A histidine stood out at the site examined here, a polar ring set among the mostly nonpolar side chains of a helical face. The target was a flavin reductase from Micromonosporaceae, possibly a single domain of it, and the binder was a 94-residue helical miniprotein. All structures and outcomes came from computational prediction, and none was measured.

Target sequence: MNALPSPGPAHVPSRPSWACAGCGAPWPCPAARTNLTGQYAERTVDLAVYLCMQLHDATGDLLRHHPDDLPGPAEFHARFVGWVRHRRQR

Starting binder: SPEEIKELLEMEEEYFELIIELLEEEAEESEDEEEKEDAKIIKKIFKKVLKSIKDKSPEEKFKVIKEALKLYMKSKKKGLSADDFEEEIKELLE

Here is the predicted structure of the unmutated complex.
């Protein structure tokens, strides 16, 4: 999230559901992805580390609150970090 | 199911492999020589973490990986050197 200018709606996760607080879509929603890409720009490693930390917390919340309704691990992983590589360009 | 829970916990090691892969790309592709050198150092540090936890329980891997990522982000937020980050990781792995 880019907090320096007058930001739009906060697209941050609501815990423990991990729905976006701003729009209700599963976080990271499209707006959150756009904001994070701008905030991190070319620091792709830092973005990946941040998202892995969020995925770690989301995994814990999911196991605590929805142990009988788990997503597939690969799908859950891809939701949080799979989009990070899009800037690779080829 | 208990199998799905275990599978989710074990996937956390694979997050780490993505980060190492991105560091390899930065070490080879960055136009900034300082960034290339830092990426090489940080990659070696994360590989050491992964190697050190190879034979540990899923619960212990989960803890160590989280702490390593926290230390990385803390060091970046504070502007710490790669050497300072390496020292914090050495303490974590002991």
């Amino acid at each position: 999230m880019n907090a320096l200018p007058s930001p739009g709606p906060a697209h941050v996760p609501s815990r423990p559901s991990w729905a976006c607080a701003g729009c209700g879509a599963p976080w990271p929603c499209p707006a959150a992805r756009t904001n994070l890409t701008g905030q991190y720009a070319e620091r792709t490693v830092d973005l990946a580390v941040y998202l892995c930390m969020q995925l770690h917390d989301a995994t814990g919340d999911l196991l605590r609150h929805h142990p009988d309704d788990l997503p597939g691990p690969a799908e859950f992983h891809a939701r949080f970090v799979g989009w990070v590589r899009h800037r690779r360009q080829r | 199911s208990p199998e799905e829970i275990k599978e989710l916990l074990e996937m956390e090691e694979e997050y780490f492999e993505l980060i190492i892969e991105l560091l390899e790309e930065e070490a080879e592709e960055s136009e900034d020589e300082e960034e290339k050198e830092d990426a090489k150092i940080i990659k070696k540090i994360f590989k050491k973490v992964l190697k050190s936890i190879k034979d540990k329980s899923p619960e212990e891997k989960f803890k160590v990986i989280k702490e390593a990522l926290k230390l990385y982000m803390k060091s970046k937020k504070k502007g710490l050197s790669a050497d300072d980050f390496e020292e914090e990781i050495k303490e974590l792995l002991e």

The binder's first helix ran from the target's Leu63 and Pro73, past that histidine, His56, to Val45 and Arg85. Its third helix lay against the target's Val49, Met53 and His56 and formed salt bridges with Asp46 and Asp57. Each candidate was built on the baseline, the best design up to that point, and compared with it.

## Candidate 1

Y15A and L18F changed the middle of the first helix. Tyr15 had packed against the target's Cys52, Leu55 and His77, and Leu18 against its Val81 and Arg85. The model suggested that the pair enhanced recognition of the target, and this became the baseline.

Ala15 only grazed the surface, while Phe18 reached the target's Val81, Val84 and His86. The binder's Leu22 and Glu25 also engaged His86, although Glu21 lost its salt bridge to target Arg85. Removing bulk at one turn and adding an aromatic ring at the next may have seated the helix better, but neither substitution was tested alone.

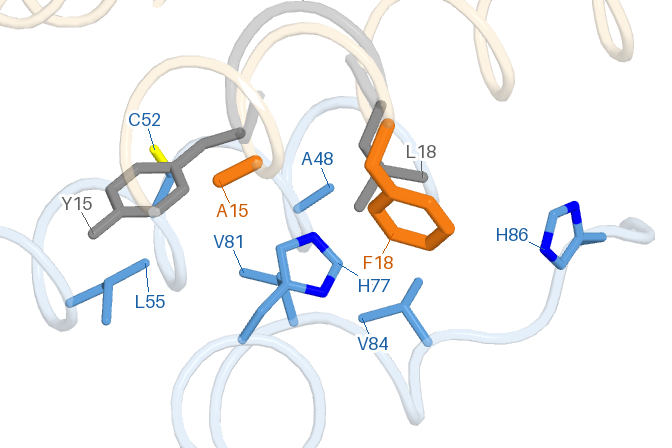
Y15A and L18F near target Cys52, Val81, Val84 and His86, with old side chains gray, new ones orange and target residues blue. These views use one predicted model apiece and draw its polar contacts as dashes; the text goes by what most predictions agree on, which may be fewer bonds.

## Candidate 2

F62Y altered a ring that rested on the target's His56, while E29A, E31D and E35M replaced residues without steady target contacts. Carrying these, the binder was predicted to be about as strong as the baseline, which was retained.

Tyr62 kept the packing and hydrogen-bonded to both the side chain and backbone of His56. Such bonds may only have repaid the cost of stripping water from the hydroxyl.

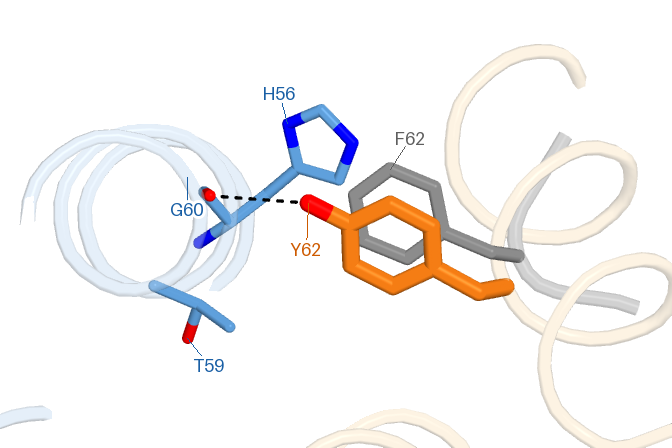
F62Y beside target His56, Thr59 and Gly60.

## Candidate 3

E12G and A15N replaced residues that lightly touched the target's Cys52 and Leu55, with Glu12 also near His56. The resulting binder was expected to bind about as tightly as the baseline and was not adopted.

Gly12 barely reached His56, whereas Asn15 packed on target Cys52 and hydrogen-bonded to His77. Position 15 apparently had room for a modest polar group, though any benefit could have been offset by glycine, which tends to destabilize helices.

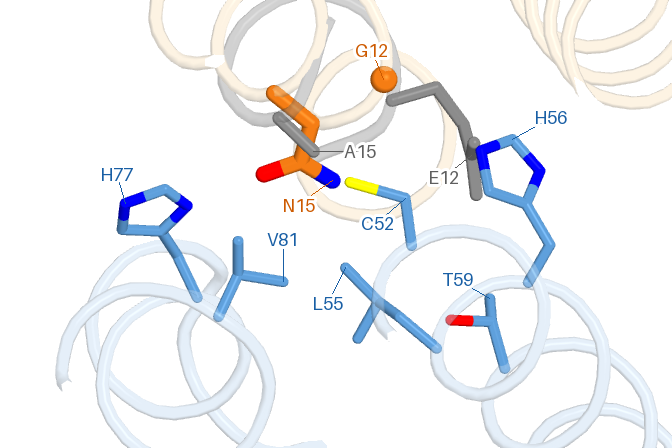
A15N and E12G facing target Cys52, His56 and His77.

## Candidate 4

M73N replaced a methionine lying on the target's Val49, and E31A changed a loop residue with no steady contact. In the prediction, the pair seemed neutral for binding, and the baseline stood.

Asn73 rested on target Met53 instead, suggesting that the original contact with Val49 was dispensable.

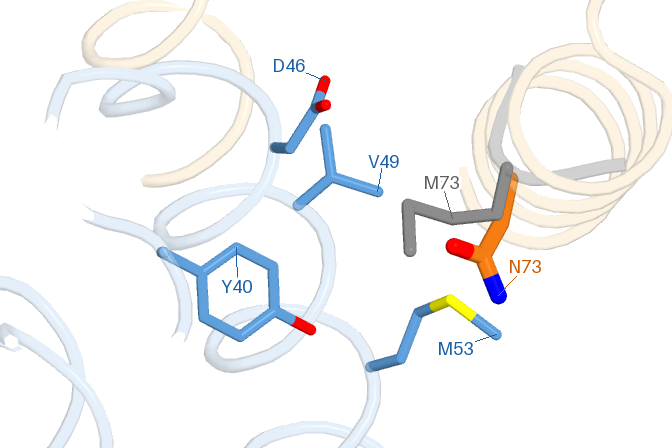
M73N near target Val49 and Met53.

## Candidate 5

E21Q and L23H were introduced where Glu21 had brushed the target's His86 and Leu23 had packed on its Val45. The modelled complex was far less stable, and both were discarded.

Gln21 grazed target Arg85, and His23 stayed on Val45. Nearby, the binder's Phe18 lost target Val84, Leu22 lost His86, and Glu25 lost its hydrogen bond to His86. A polar ring may have suited the valine poorly and disturbed this end of the helix, although the lost charge at position 21 could also have contributed.

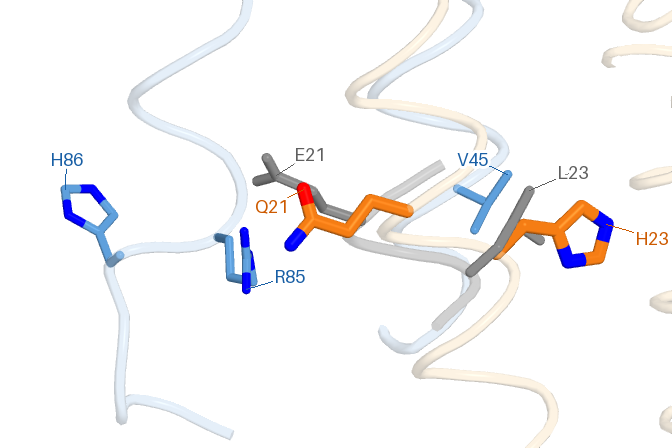
L23H and E21Q with target Val45, Arg85 and His86.

## Candidate 6

E4A and S30K changed the fringes, where Glu4 had skimmed the target's Leu70 and Ser30 its Arg88. The model indicated little effect on recognition, so the baseline was unchanged.

Ala4 remained just within reach of Leu70, and Lys30 grazed target Glu42. Both positions were probably too peripheral for these changes to matter.

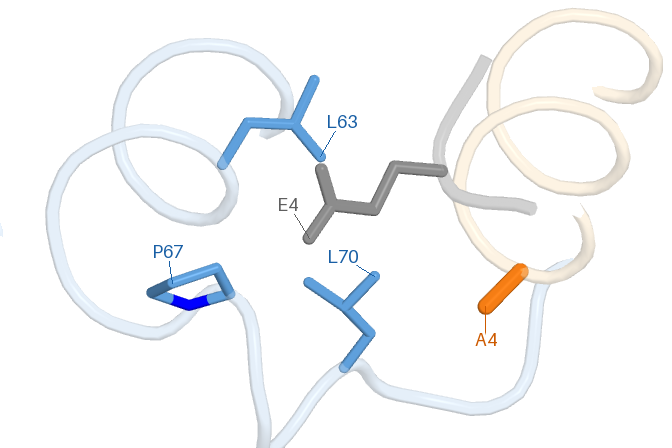
E4A near target Leu63, Pro67 and Leu70.

## Candidate 7

L8F enlarged a residue packed on the target's Thr59, while L69A shortened one covering its Val49, Cys52 and Met53. With both, the binder was probably no different from the baseline in predicted strength, and neither was kept.

Phe8 extended to target Pro73 and Phe76, whereas Ala69 retained only Met53. A gain in nonpolar burial at one site may have cancelled a loss at the other.

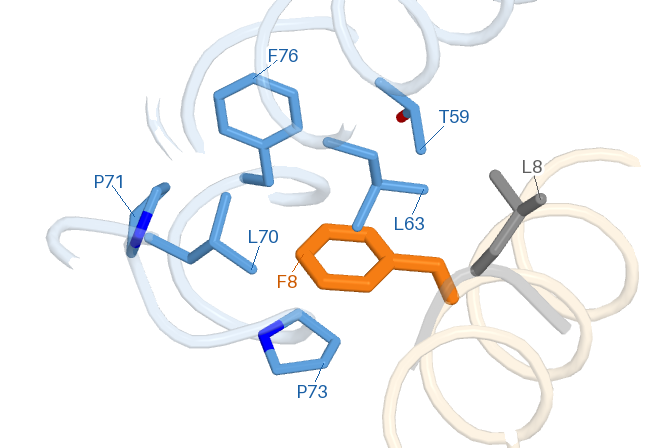
L8F among target Thr59, Pro73 and Phe76.

## Candidate 8

E12K and E14M replaced glutamates that lightly touched the target's His56 and His77, respectively. Binding was predicted to be about as tight as before, and the baseline remained.

Lys12 packed on His56 and Met14 on His77, while the binder's Lys66 lost its packing on His56. The reversal of charge at position 12 appeared tolerable in this setting.

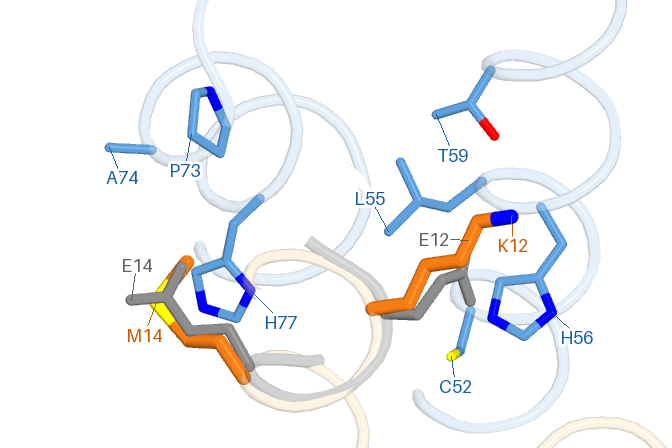
E12K and E14M beside target His56 and His77.

## Candidate 9

E25T removed a glutamate that packed against and hydrogen-bonded to the target's His86. E31Y changed a loop residue lacking steady contact. The computed effect on binding appeared negligible, and the pair was set aside.

Thr25 scarcely reached His86, and Tyr31 found no partner. The hydrogen bond therefore seemed to contribute little here, perhaps because water could replace it.

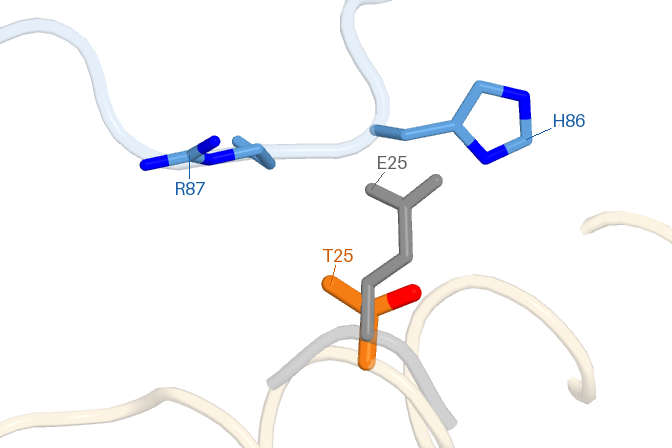
E25T near target His86 and Arg87.

## Candidate 10

L22T and L23V shortened adjacent leucines, the former packed on the target's Thr44 and His86 and the latter on its Val45. The complex was predicted to be less stable, so the baseline was kept.

Thr22 touched Thr44 and Val45 but no longer packed on His86, and the binder's Glu25 lost its hydrogen bond to that histidine. Val23 stayed on Val45. Both replacements are smaller, branched at the beta carbon and less suited to helices than leucine, which may have compromised packing here.

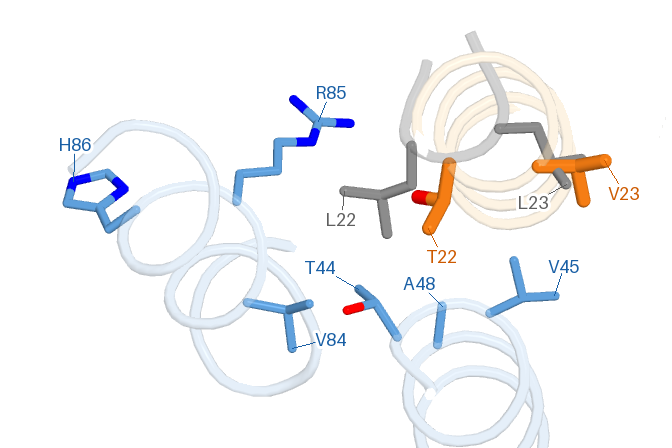
L22T and L23V against target Thr44, Val45 and His86.

## Candidate 11

L8M, M11L, M73Y and E88D were made together. Leu8 had packed on the target's Thr59, Met11 on its Pro73 and Met73 on its Val49, while Glu88 had no steady contact. The model suggested enhanced recognition, and this candidate became the baseline.

Met8 reached target Pro71, Pro73 and Phe76, Leu11 covered Pro73 and Phe76, and Tyr73 lay on Met53. Asp88 remained uninvolved. The binder's Leu9 also gained target Leu63, and Glu12 gained packing on Cys52 and a hydrogen bond to the His56 backbone. A closer nonpolar fit around the prolines and phenylalanine was a plausible cause, though no single substitution could be credited.

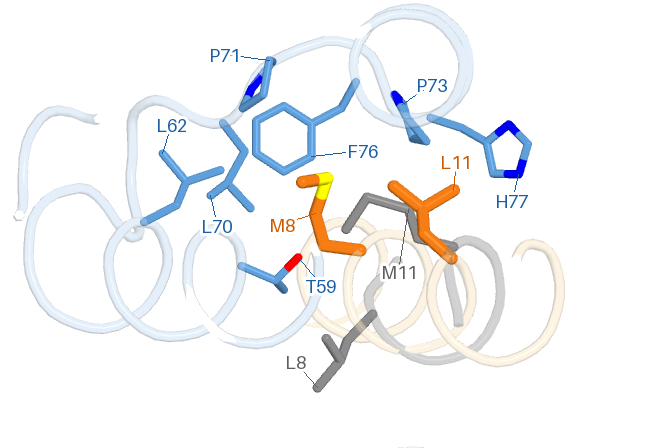
L8M and M11L near target Pro71, Pro73 and Phe76.

## Candidate 12

E12A, A15E, E21K and E35I were combined. Glu12 had engaged the target's Cys52 and His56, and Ala15 its Cys52 and Val81. Glu21 and Glu35 had only brushed target His86 and Arg87, respectively. Carrying these, the binder was predicted to be weaker than the baseline and was dropped.

Ala12 barely touched His56, while Glu15 hydrogen-bonded to it and packed on target Cys52 and Leu55. Lys21 still grazed His86, and Ile35 made no steady contact. Placing a carboxylate against nonpolar residues may have cost more than the new bond returned, alongside the contacts lost at position 12.

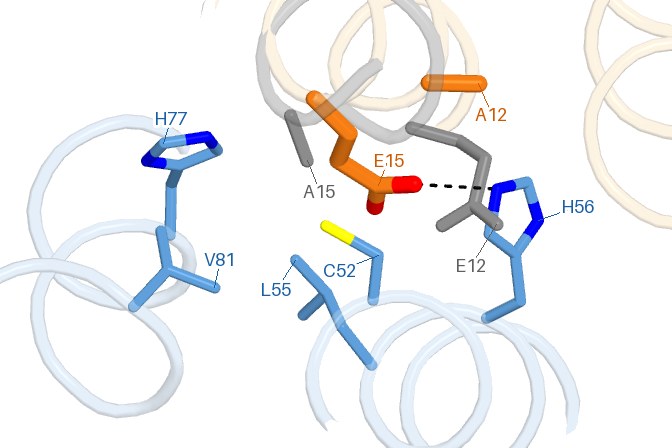
A15E and E12A with target Cys52, Leu55 and His56.

## Candidate 13

L9E and L11F replaced leucines packed on the target's Leu63 and on its Pro73 and Phe76, respectively. This binder was expected to bind less tightly, and the baseline held.

Glu9 had no steady contact, and Phe11 lay on target Pro73, Ala74 and His77, away from Phe76. The binder's Ala15 also lost its packing on Cys52 and Val81. The charge probably suited Leu63 poorly, and the larger ring may have displaced the helix.

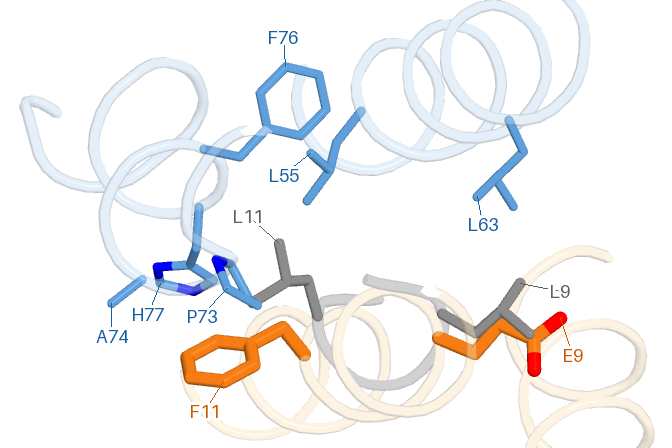
L11F and L9E near target Leu63, Pro73, Phe76 and His77.

## Candidate 14

M8L and A15Y restored starting residues, accompanied by E25Q and E26D. Met8 had packed on the target's Pro71, Pro73 and Phe76, and Ala15 on its Cys52 and Val81. Glu25 had hydrogen-bonded to target His86 and the Arg87 backbone, while Glu26 had grazed Val45 and Arg87. The set appeared to hurt predicted binding severely and was rejected.

Leu8 kept only Pro73, Gln25 lost its contacts, and Asp26 barely touched Val45. Tyr15 packed broadly on target Ala48, Cys52, His77 and Val81, yet the binder's Leu9, Leu11 and Glu12 each lost packing. The tyrosine may have wedged the helix away, though the other substitutions could have shared responsibility.

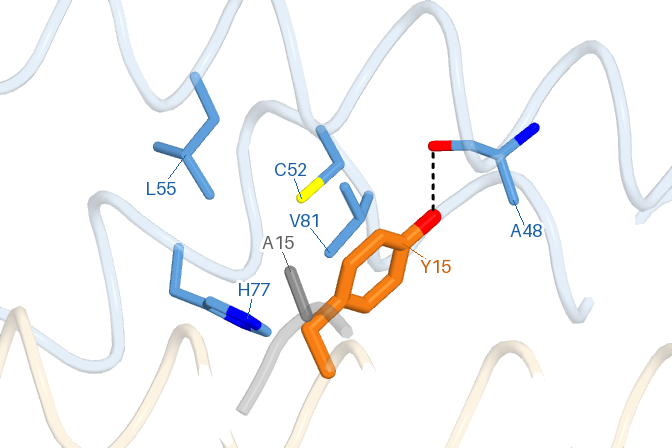
A15Y among target Ala48, Cys52, His77 and Val81.

## Candidate 15

E4T and L9T were placed where Glu4 had skimmed the target's Leu70 and Leu9 had packed on its Leu63. The modelled complex was less stable, and neither was carried forward.

Thr4 reached Leu63, but Thr9 made no steady contact. The binder's Ile5 lost Leu63, and Met8 lost target Pro71. As with L9E, a more polar residue at position 9 accompanied a poorer result, suggesting that leucine helped secure this end.

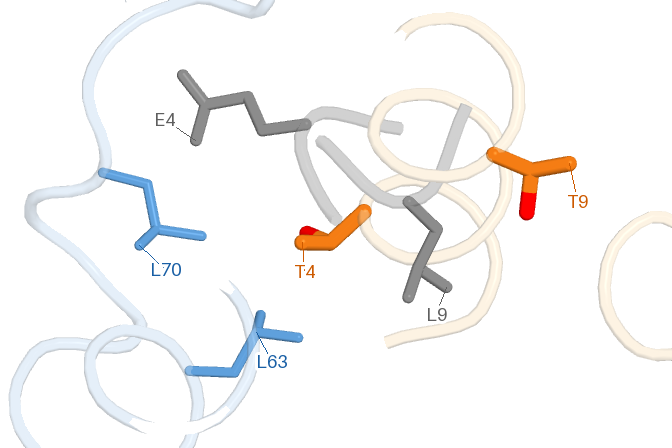
E4T and L9T near target Leu63 and Leu70.

## Candidate 16

K76S removed a lysine that formed a salt bridge with the target's Asp46. K6E, I42S and D83K changed residues without steady target contacts. The model suggested that recognition was greatly hindered, so the baseline was retained.

Ser76 hydrogen-bonded to Asp46, and the other new residues stayed off the target. Far from there, the binder's Ile5 and Leu9 lost target Leu63, and Met8 lost Pro71. The missing charge pair may have mattered, or serine at position 42 may have loosened the binder's own fold.

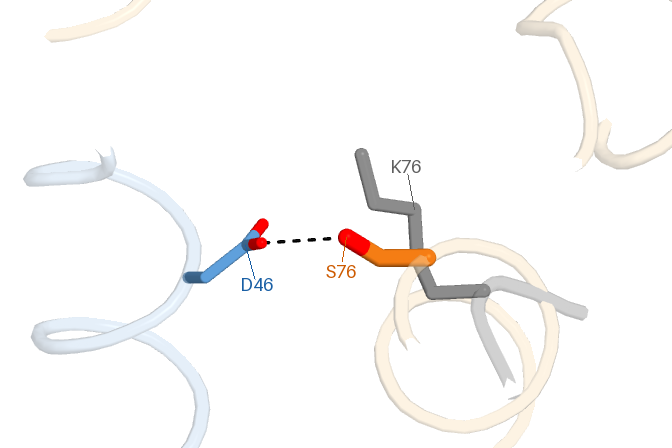
K76S beside target Asp46.

## Candidate 17

S1H, E12K, E29H and K70R were introduced together. Glu12 had packed on the target's Cys52 and His56 and bonded to the His56 backbone, and Glu29 had formed a salt bridge with its Arg88. Ser1 and Lys70 had only grazed target Pro67 and Met53, respectively. With these, the binder was predicted to be far weaker and was discarded.

Lys12 kept only the His56 packing, His1 and His29 had no steady contacts, and Arg70 still grazed Met53. The binder again lost packing on target Leu63 and Pro71. E12K and the loss of Glu29 had each been tolerated earlier, but both glutamates had since acquired firmer contacts, which may have made them costlier to replace.

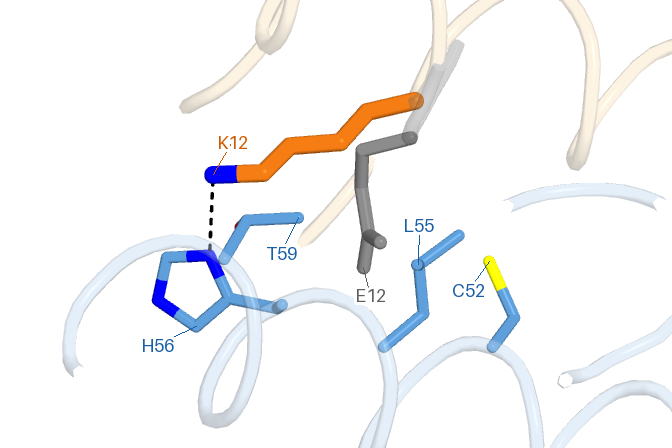
E12K facing target Cys52, Leu55, His56 and Thr59.

## Candidate 18

L11S, K70I, Y72W and Y73H spanned both contacting helices. Leu11 had packed on the target's Pro73 and Phe76, and Tyr72 had hydrogen-bonded to its Asp46 while resting on Val49. Tyr73 had packed on target Met53, which Lys70 grazed. Binding was expected to be much less tight, and the baseline stayed.

Ser11 lost Phe76, and Trp72 kept Val49 but lost the bond to Asp46. Ile70 and His73 met Met53 much as their predecessors had. Reduced nonpolar cover at position 11 and the missing tyrosine hydroxyl were both plausible causes.

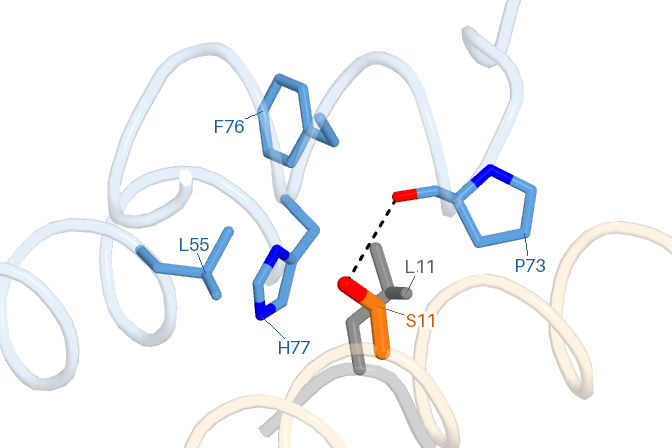
L11S near target Leu55, Pro73, Phe76 and His77.

## Final design and preferences of the site

Candidate 11 was the best design overall, carrying L8M, M11L, Y15A, L18F, M73Y and E88D. It was predicted to bind far better than the starting design, with a confidently modelled interface.

Final binder: SPEEIKEMLELEEEAFEFIIELLEEEAEESEDEEEKEDAKIIKKIFKKVLKSIKDKSPEEKFKVIKEALKLYYKSKKKGLSADDFEEDIKELLE

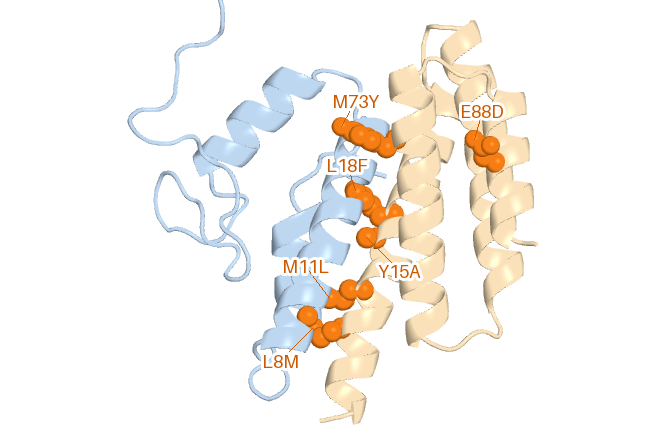
The final complex, with the target pale blue, the binder pale orange and side chains differing from the start shown as orange spheres.

Because substitutions came in groups, preferences at single positions remained inferences. The predictions favored a long nonpolar stripe on the binder's first helix. Ile5 and Leu9 covered the target's Leu63, while Met8 and Leu11 fitted against its Pro73 and Phe76. A small residue at position 15 suited target Cys52 and Val81, paired with an aromatic Phe18 against Val84 and His86. The binder's Ile19, Leu22 and Leu23 completed the stripe over target Thr44, Val45 and Val49.

On the third helix, the favored design placed Phe62 against the target's His56, Leu69 over Val49 and Cys52, and Tyr73 on Met53. Its polar contacts joined binder Glu12 to the target's His56 backbone, Glu29 to Arg88, Lys66 to Asp57, and Tyr72 and Lys76 to Asp46.

The predictions argued against polar residues at binder positions 9 and 11, phenylalanine at 11, tyrosine or glutamate at 15, shortening the leucines at 22 and 23, and histidine at 23. They also favored preserving the partners of target Asp46. Added hydrogen bonds brought no evident gain by themselves, and the site appeared chiefly to reward nonpolar side chains sized to let the whole first helix lie close.